A nanobody against thioredoxin, side chain by side chain

We start with a nanobody modelled against thioredoxin from a Candidatus Saccharibacteria bacterium.

The target sequence: MKLVILYRPLSEHGSKTEEFMREYRRIYPESKIEVIEIDTREGMAMASLYDVVQYPAILALRTDGSVADIWQGDNFPLMQEVLATTRT

The starting nanobody: QVQLVESGGGSVQPGESLRLSCQASGRDFSLFIMAWYRQAPGKQRELVARINRSGVTQYGDSAWGRFTISRDNTRNTVYLQMTSLNVEDTAVYYCNGVRPLSSGSSRIADYWGRGTQVTVSS

Predicted complex (target, then binder):
């Protein structure tokens, strides 16, 4: 399981997103997080592919690349929700 | 609820072409991100192709310009056109559909077909 996080660092959601990532890494130090800035070619392509329309966005991807869950907007998932997703 | 049913699999010789279809039953097919995955015996399932609601596509490394994903929202169907098949393409091919739910705390809806066998042998 991998988390992919799409956000804009110097934005209203940027600080909350970075706090979420720090907390996630603290709780799950073996986890993989890929961070993609929205205003890059990679970020815009990813957002288009997954129909992301709100930021920040968090995608939980299985090892085969299939989508396990997507959260978008200023409603961050609870760590328990992310854990349940990563274990499926 | 949505059900996905794959068809079009079968046995072919190397170099031949095959078209897979995945029929969706249920509402809101046009809102789904659709994909094809495959799994050969003893291997991990891998992405073959993905197509979003607007027709934006992504291809896995295994497709290497030989496969084309497309969708027809009026028939609730997604297709995988496969050309220049070789023995390494032998696998069960699975249709996948994902619909993002509207709430930020909501999970997505994630659906899988039962698979269709593709066998490439001389």
């Amino acid at each position: 399981m991998k988390l992919v996080i799409l956000y804009r660092p110097l934005s209203e959601h940027g600080s909350k997103t970075e706090e979420f990532m720090r907390e996630y890494r603290r709780i799950y130090p073996e986890s993989k997080i890929e961070v993609i800035e929205i205003d890059t070619r990679e970020g815009m392509a990813m957002a288009s592919l997954y129909d992301v329309v709100q930021y920040p966005a968090i995608l939980a991807l299985r090892t085969d690349g299939s989508v396990a869950d997507i959260w978008q907007g200023d409603n961050f998932p609870l760590m328990q929700e992310v854990l349940a997703t990563t274990r499926t | 609820q949505v059900q996905l049913v794959e068809s079009g699999g079968g046995s072919v010789q190397p170099g031949e072409s095959l078209r897979l279809s995945c029929q969706a039953s249920g509402r809101d097919f046009s809102l789904f991100i659709m994909a094809w995955y495959r799994q050969a015996p003893g291997k991990q399932r891998e992405l073959v192709a993905r197509i979003n609601r607007s027709g934006v596509t992504q291809y896995g490394d295994s497709a290497w310009g030989r496969f084309t994903i497309s969708r027809d929202n009026t028939r609730n169907t997604v297709y995988l056109q496969m050309t220049s098949l070789n023995v390494e393409d032998t696998a069960v091919y699975y249709c996948n559909g994902v619909r993002p739910l509207s709430s930020g705390s909501s999970r997505i809806a994630d659906y899988w077909g039962r698979g269709t066998q593709v066998t490439v042998s001389s």

Residues are numbered sequentially along each chain, not by an antibody scheme. The nanobody's CDR3 loop lies along a target strand, with its I108 resting against target residues V67 to I70. CDR1 and CDR2 meet the target's S48 to D51, where a helix ends, while the framework covers the target loop around D64 and S66.

All the structures and binding outcomes here are computed, and none has been measured. Each trial edits the best design so far, which we call the current lead.

We begin with V98Y and S106W, and predicted binding to the target is lower. In the starting design, the binder's V98 sits against target V67, and its S106 only grazes target D69 to W71. With two large aromatic rings added to CDR3, the model finds no reliable pose, so we cannot tell which edit is responsible.

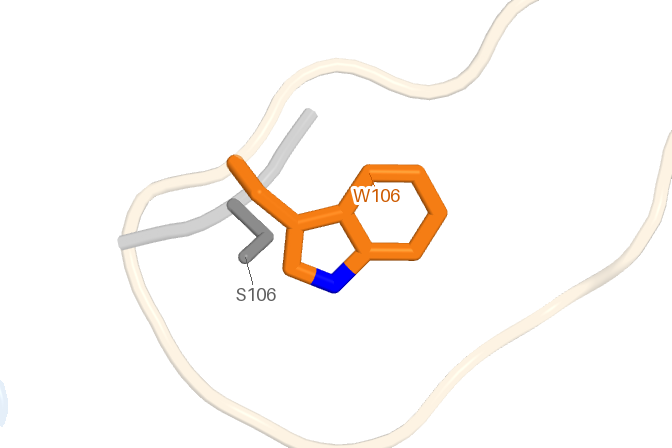
S106W, with no target residue near enough to draw; close-ups show the old side chain in gray, the new in orange and target residues in blue. Only one of the repeated predictions is pictured each time, with dashes for its possible hydrogen bonds; the description keeps to bonds found in a majority of the models.

Next, the variant with I33T and G104Y is predicted to bind less tightly than the current lead. The binder's I33, in CDR1, leans on target Y50, while its G104, in CDR3, brushes target W71, Q72 and N75. Again the placement is uncertain, leaving no new contacts to interpret.

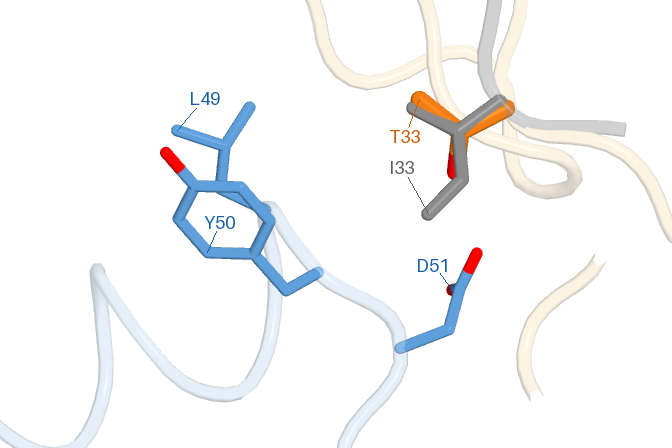
I33T beside target L49, Y50 and D51.

Given V98Y and D110E, the variant is expected to surpass the current lead in binding. The binder's Y98 keeps valine's contact with target V67 and also reaches I70, while its E110 preserves the salt bridge to target R62. Elsewhere, binder I33 trades target Y50 for D51, and binder S106 settles against target W71. Wider hydrophobic coverage and a longer acidic side chain could each help. Both edits are carried forward.

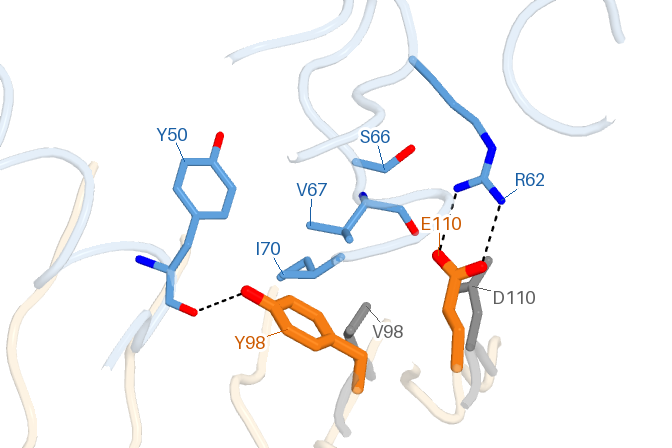
V98Y and D110E with target Y50, R62, S66, V67 and I70.

For Y98V with S106G, predicted binding is about steady. The restored valine touches target V67 but not I70, and the glycine gives up serine's packing against target W71. So the tyrosine looks dispensable in this setting, although the glycine could be masking its loss. The current lead stays, keeping Y98 and S106.

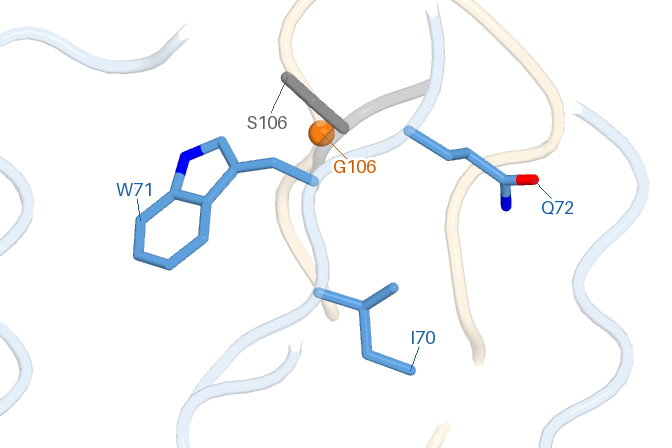
S106G near target I70, W71 and Q72.

The variant with S106T and E110K is predicted to bind far less tightly than the current lead, and has no dependable pose. Threonine adds a branch beside target W71, and lysine puts a positive charge where the binder paired with target R62. Repulsion is a natural suspect, but this trial does not separate the two edits.

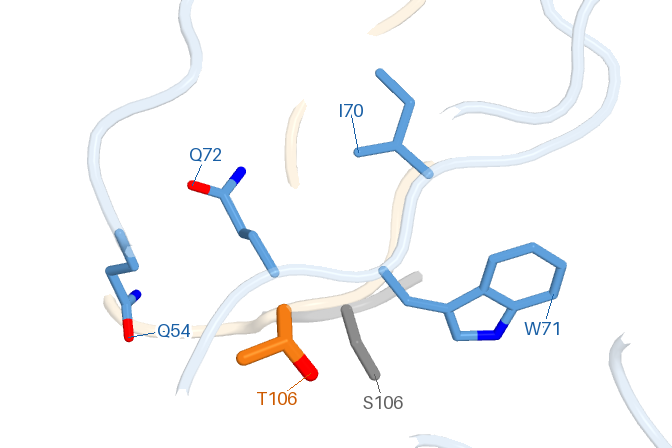
S106T with target Q54, I70, W71 and Q72.

Given R107G and I108L, we expect binding to fall short of the current lead. The binder's R107 lay against target D69 and W71, whereas glycine offers just a backbone hydrogen bond to D69. Leucine at 108 keeps target V67 and D69 but loses I70. Both edits thin the packing along the strand, and either could account for the drop.

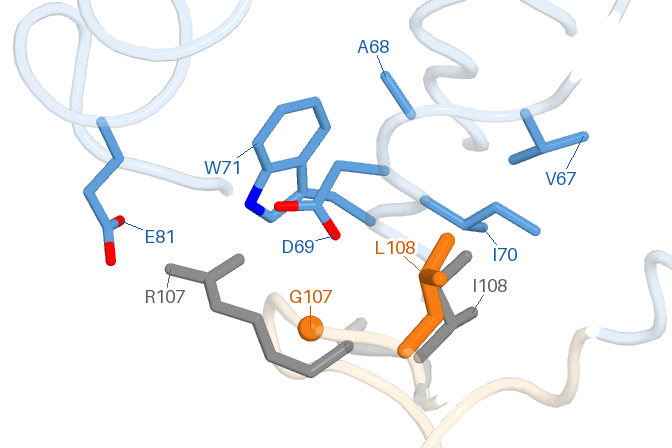
R107G and I108L along target V67 to W71, with E81.

For S106W alone, computed binding is lower. The binder's serine rested on target W71, while the tryptophan lies against target Q54 and Q72 instead. The large ring apparently cannot use the serine's spot. This may also explain part of the first trial's result.

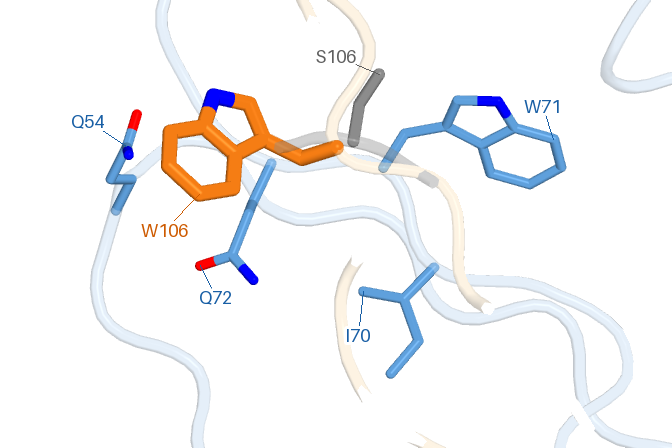
S106W among target Q54, I70, W71 and Q72.

The variant with S105N and I108H is predicted to bind far less tightly than the current lead, and the model cannot place it with confidence. The binder's S105 had no lasting target contact, whereas its I108 lay across target V67, D69 and I70. A polar ring on that largely hydrophobic patch seems the likelier problem, though the asparagine may contribute.

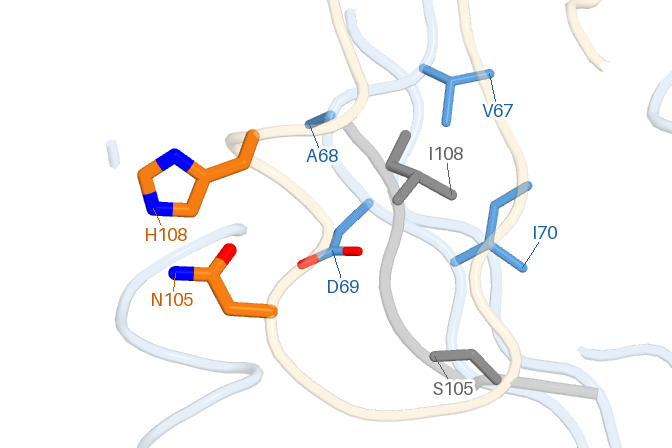
I108H and S105N, with the variant laid onto the earlier design's pose, near target V67 to I70.

Given I108Y, the variant is expected to trail the current lead in binding. Tyrosine still meets target D69 and I70 but lets go of V67. New contacts elsewhere, including a hydrogen bond from binder S106 to target E81, do not make up the difference. Isoleucine's compact, branched shape seems to fit this strand better than a flat ring does.

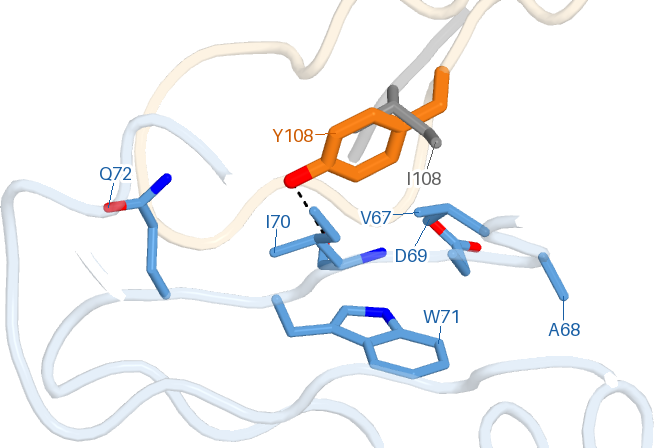
I108Y against target V67 to Q72.

For G104A, predicted binding goes down. The binder's glycine has no consistent target contact in the current lead, and alanine only just reaches target N75. The contacts do not explain this result. Possibly the loop needs a backbone shape that glycine adopts more easily.

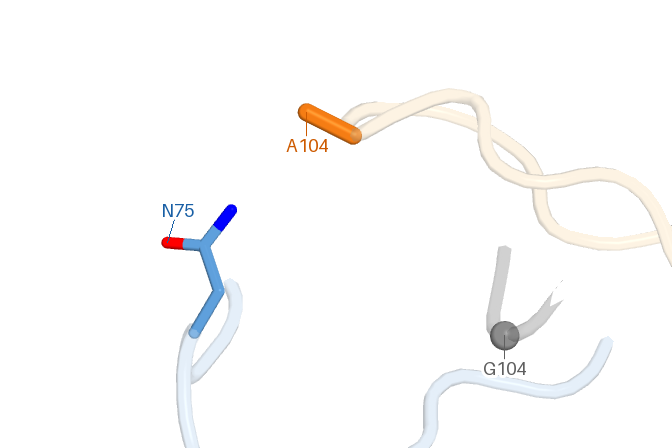
G104A near target N75, with the old binder laid onto the new pose.

The variant with R53L and R107K is predicted to bind more weakly than the current lead. In CDR2, leucine still touches target D51 but lacks R53's salt bridge and backbone hydrogen bond to it, and binder N52 loses D51 as well. In CDR3, lysine forms a salt bridge with target D69 but drops arginine's packing on W71. Either loss could outweigh the new charge pair.

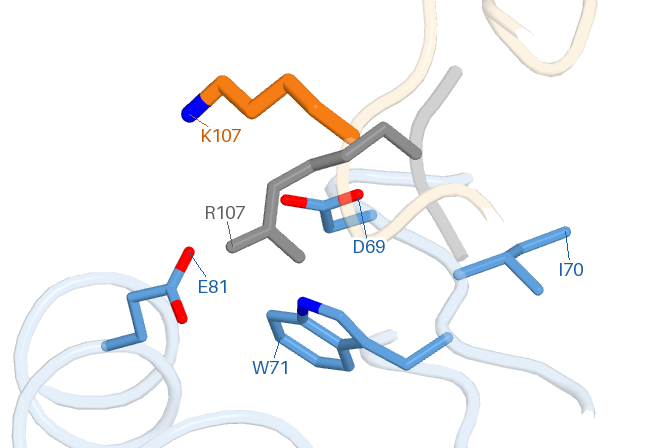
R107K with target D69, I70, W71 and E81.

Given I108Q, binding is expected to fall below that of the current lead. Isoleucine covered target V67, D69 and I70, but glutamine holds no steady contact at all. The effect reaches CDR2, where binder N52 and R53 lose hydrogen bonds to target D51. A hydrophobic anchor at 108 may help seat the whole nanobody.

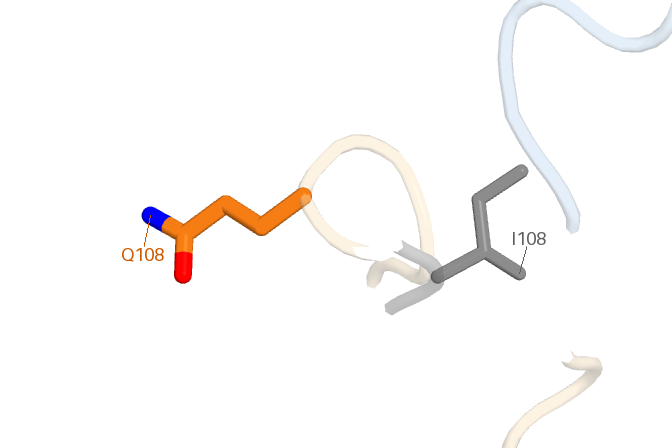
I108Q, with the old binder laid onto the new pose and no target residue near enough to draw.

For I33S, predicted binding is higher. The binder's isoleucine pressed against target D51, and serine now hydrogen bonds to it. A small hydroxyl side chain plausibly suits that acidic neighbor better than a hydrocarbon does, even though binder S106 loses its packing on target W71. The earlier threonine also had a hydroxyl, but came paired with G104Y. I33S joins the current lead.

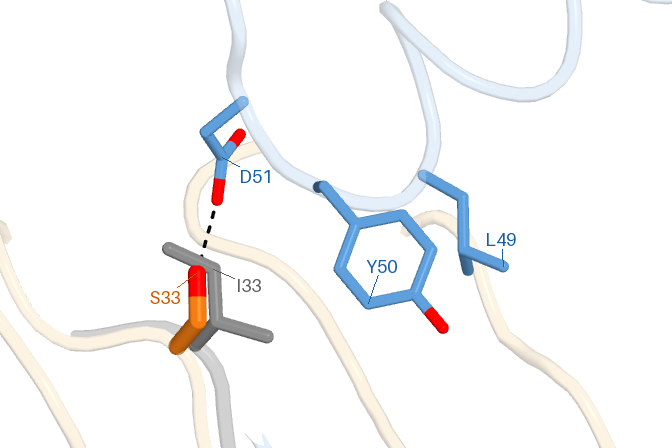
I33S beside target L49, Y50 and D51.

The N52L variant is predicted to bind far less tightly than the current lead. The binder's asparagine hydrogen bonded to the backbone of target S48. Leucine packs against target L49 and D51, but its side chain cannot make that bond. Binder S33 also loses its bond to D51, and binder R50 comes away from L49. This helix end appears to need a polar partner.

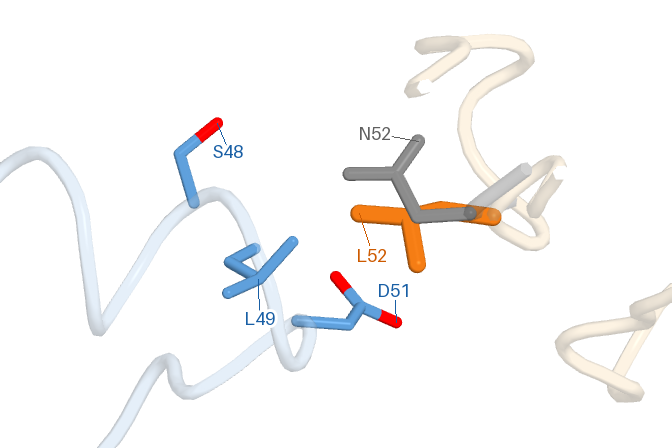
N52L with target S48, L49 and D51.

Given S33R, the variant is expected to fall short of the current lead in binding. Arginine replaces serine's hydrogen bond with packing and a salt bridge to target D51, but binder R53 loses its own salt bridge to that residue. The two arginines may be competing for one carboxylate, leaving extra bulk and no additional charge pair.

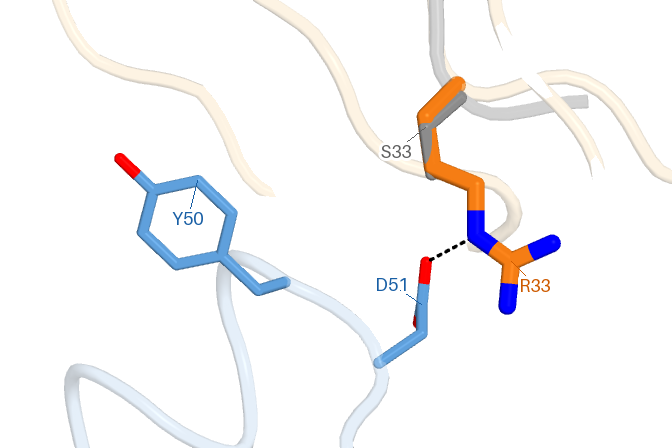
S33R next to target Y50 and D51.

For P100H, predicted binding is much higher. The binder's proline, in CDR3, made no sustained target contact. Histidine hydrogen bonds to the backbone of target Y50 and D51, packs against I70, and hydrogen bonds to Q72. Its ring can both donate and accept hydrogen bonds, and here it links the helix end to the strand. That probably outweighs the loss of binder R53's salt bridge to D51. The edit is kept.

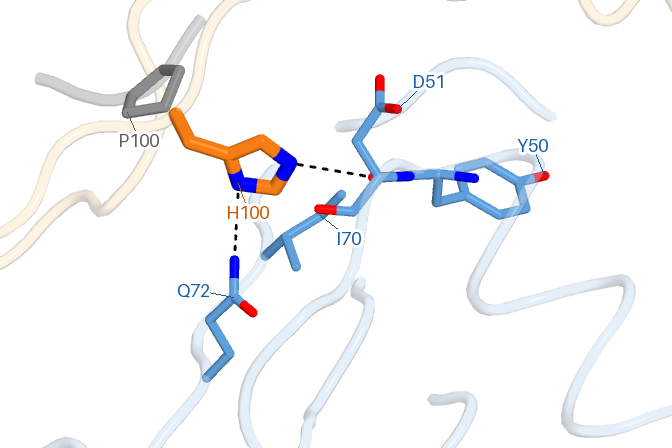
P100H among target Y50, D51, I70 and Q72.

That gives us the best design overall, carrying I33S, V98Y, P100H and D110E. Its modelled interface is confident, and it is predicted to bind far better than the start.

The final sequence: QVQLVESGGGSVQPGESLRLSCQASGRDFSLFSMAWYRQAPGKQRELVARINRSGVTQYGDSAWGRFTISRDNTRNTVYLQMTSLNVEDTAVYYCNGYRHLSSGSSRIAEYWGRGTQVTVSS

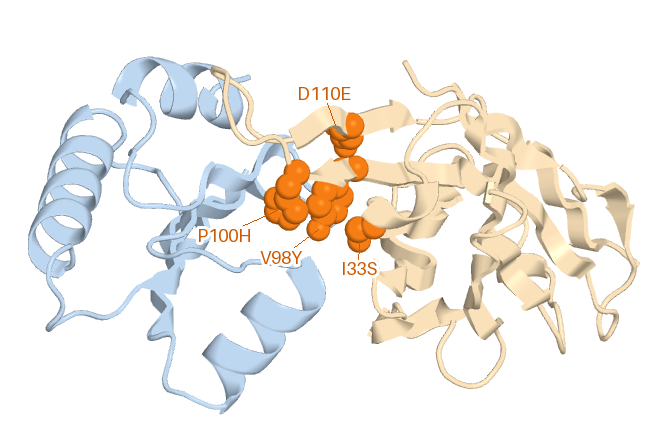
The whole final complex, with the target pale blue, the binder pale orange and side chains that differ from the start as orange spheres.

So what does this target want from a binder? Along its V67 to W71 strand, the predictions favor isoleucine at binder position 108, supported by R107, with both making backbone hydrogen bonds to target D69. Binder Y98 adds hydrophobic cover, though its own contribution is unproven. Between that strand and the helix end, they favor histidine at 100, the one large gain from a single edit.

Around target S48 to D51, they favor modest polar side chains: asparagine at binder position 52 and serine at 33, although the serine's hydrogen bond is not evident in the final model. Opposite target R62, they point to an acid at 110. The framework's Y37, R45 and W112 cover target D64 and S66, but were never varied.

The predictions argue against tyrosine or glutamine at binder position 108, leucine at 52, arginine at 33, tryptophan at 106 and even alanine at 104. Lysine at 110 is suspect too. On this surface, they favor side chains that add contacts while leaving their neighbors' main anchors in place.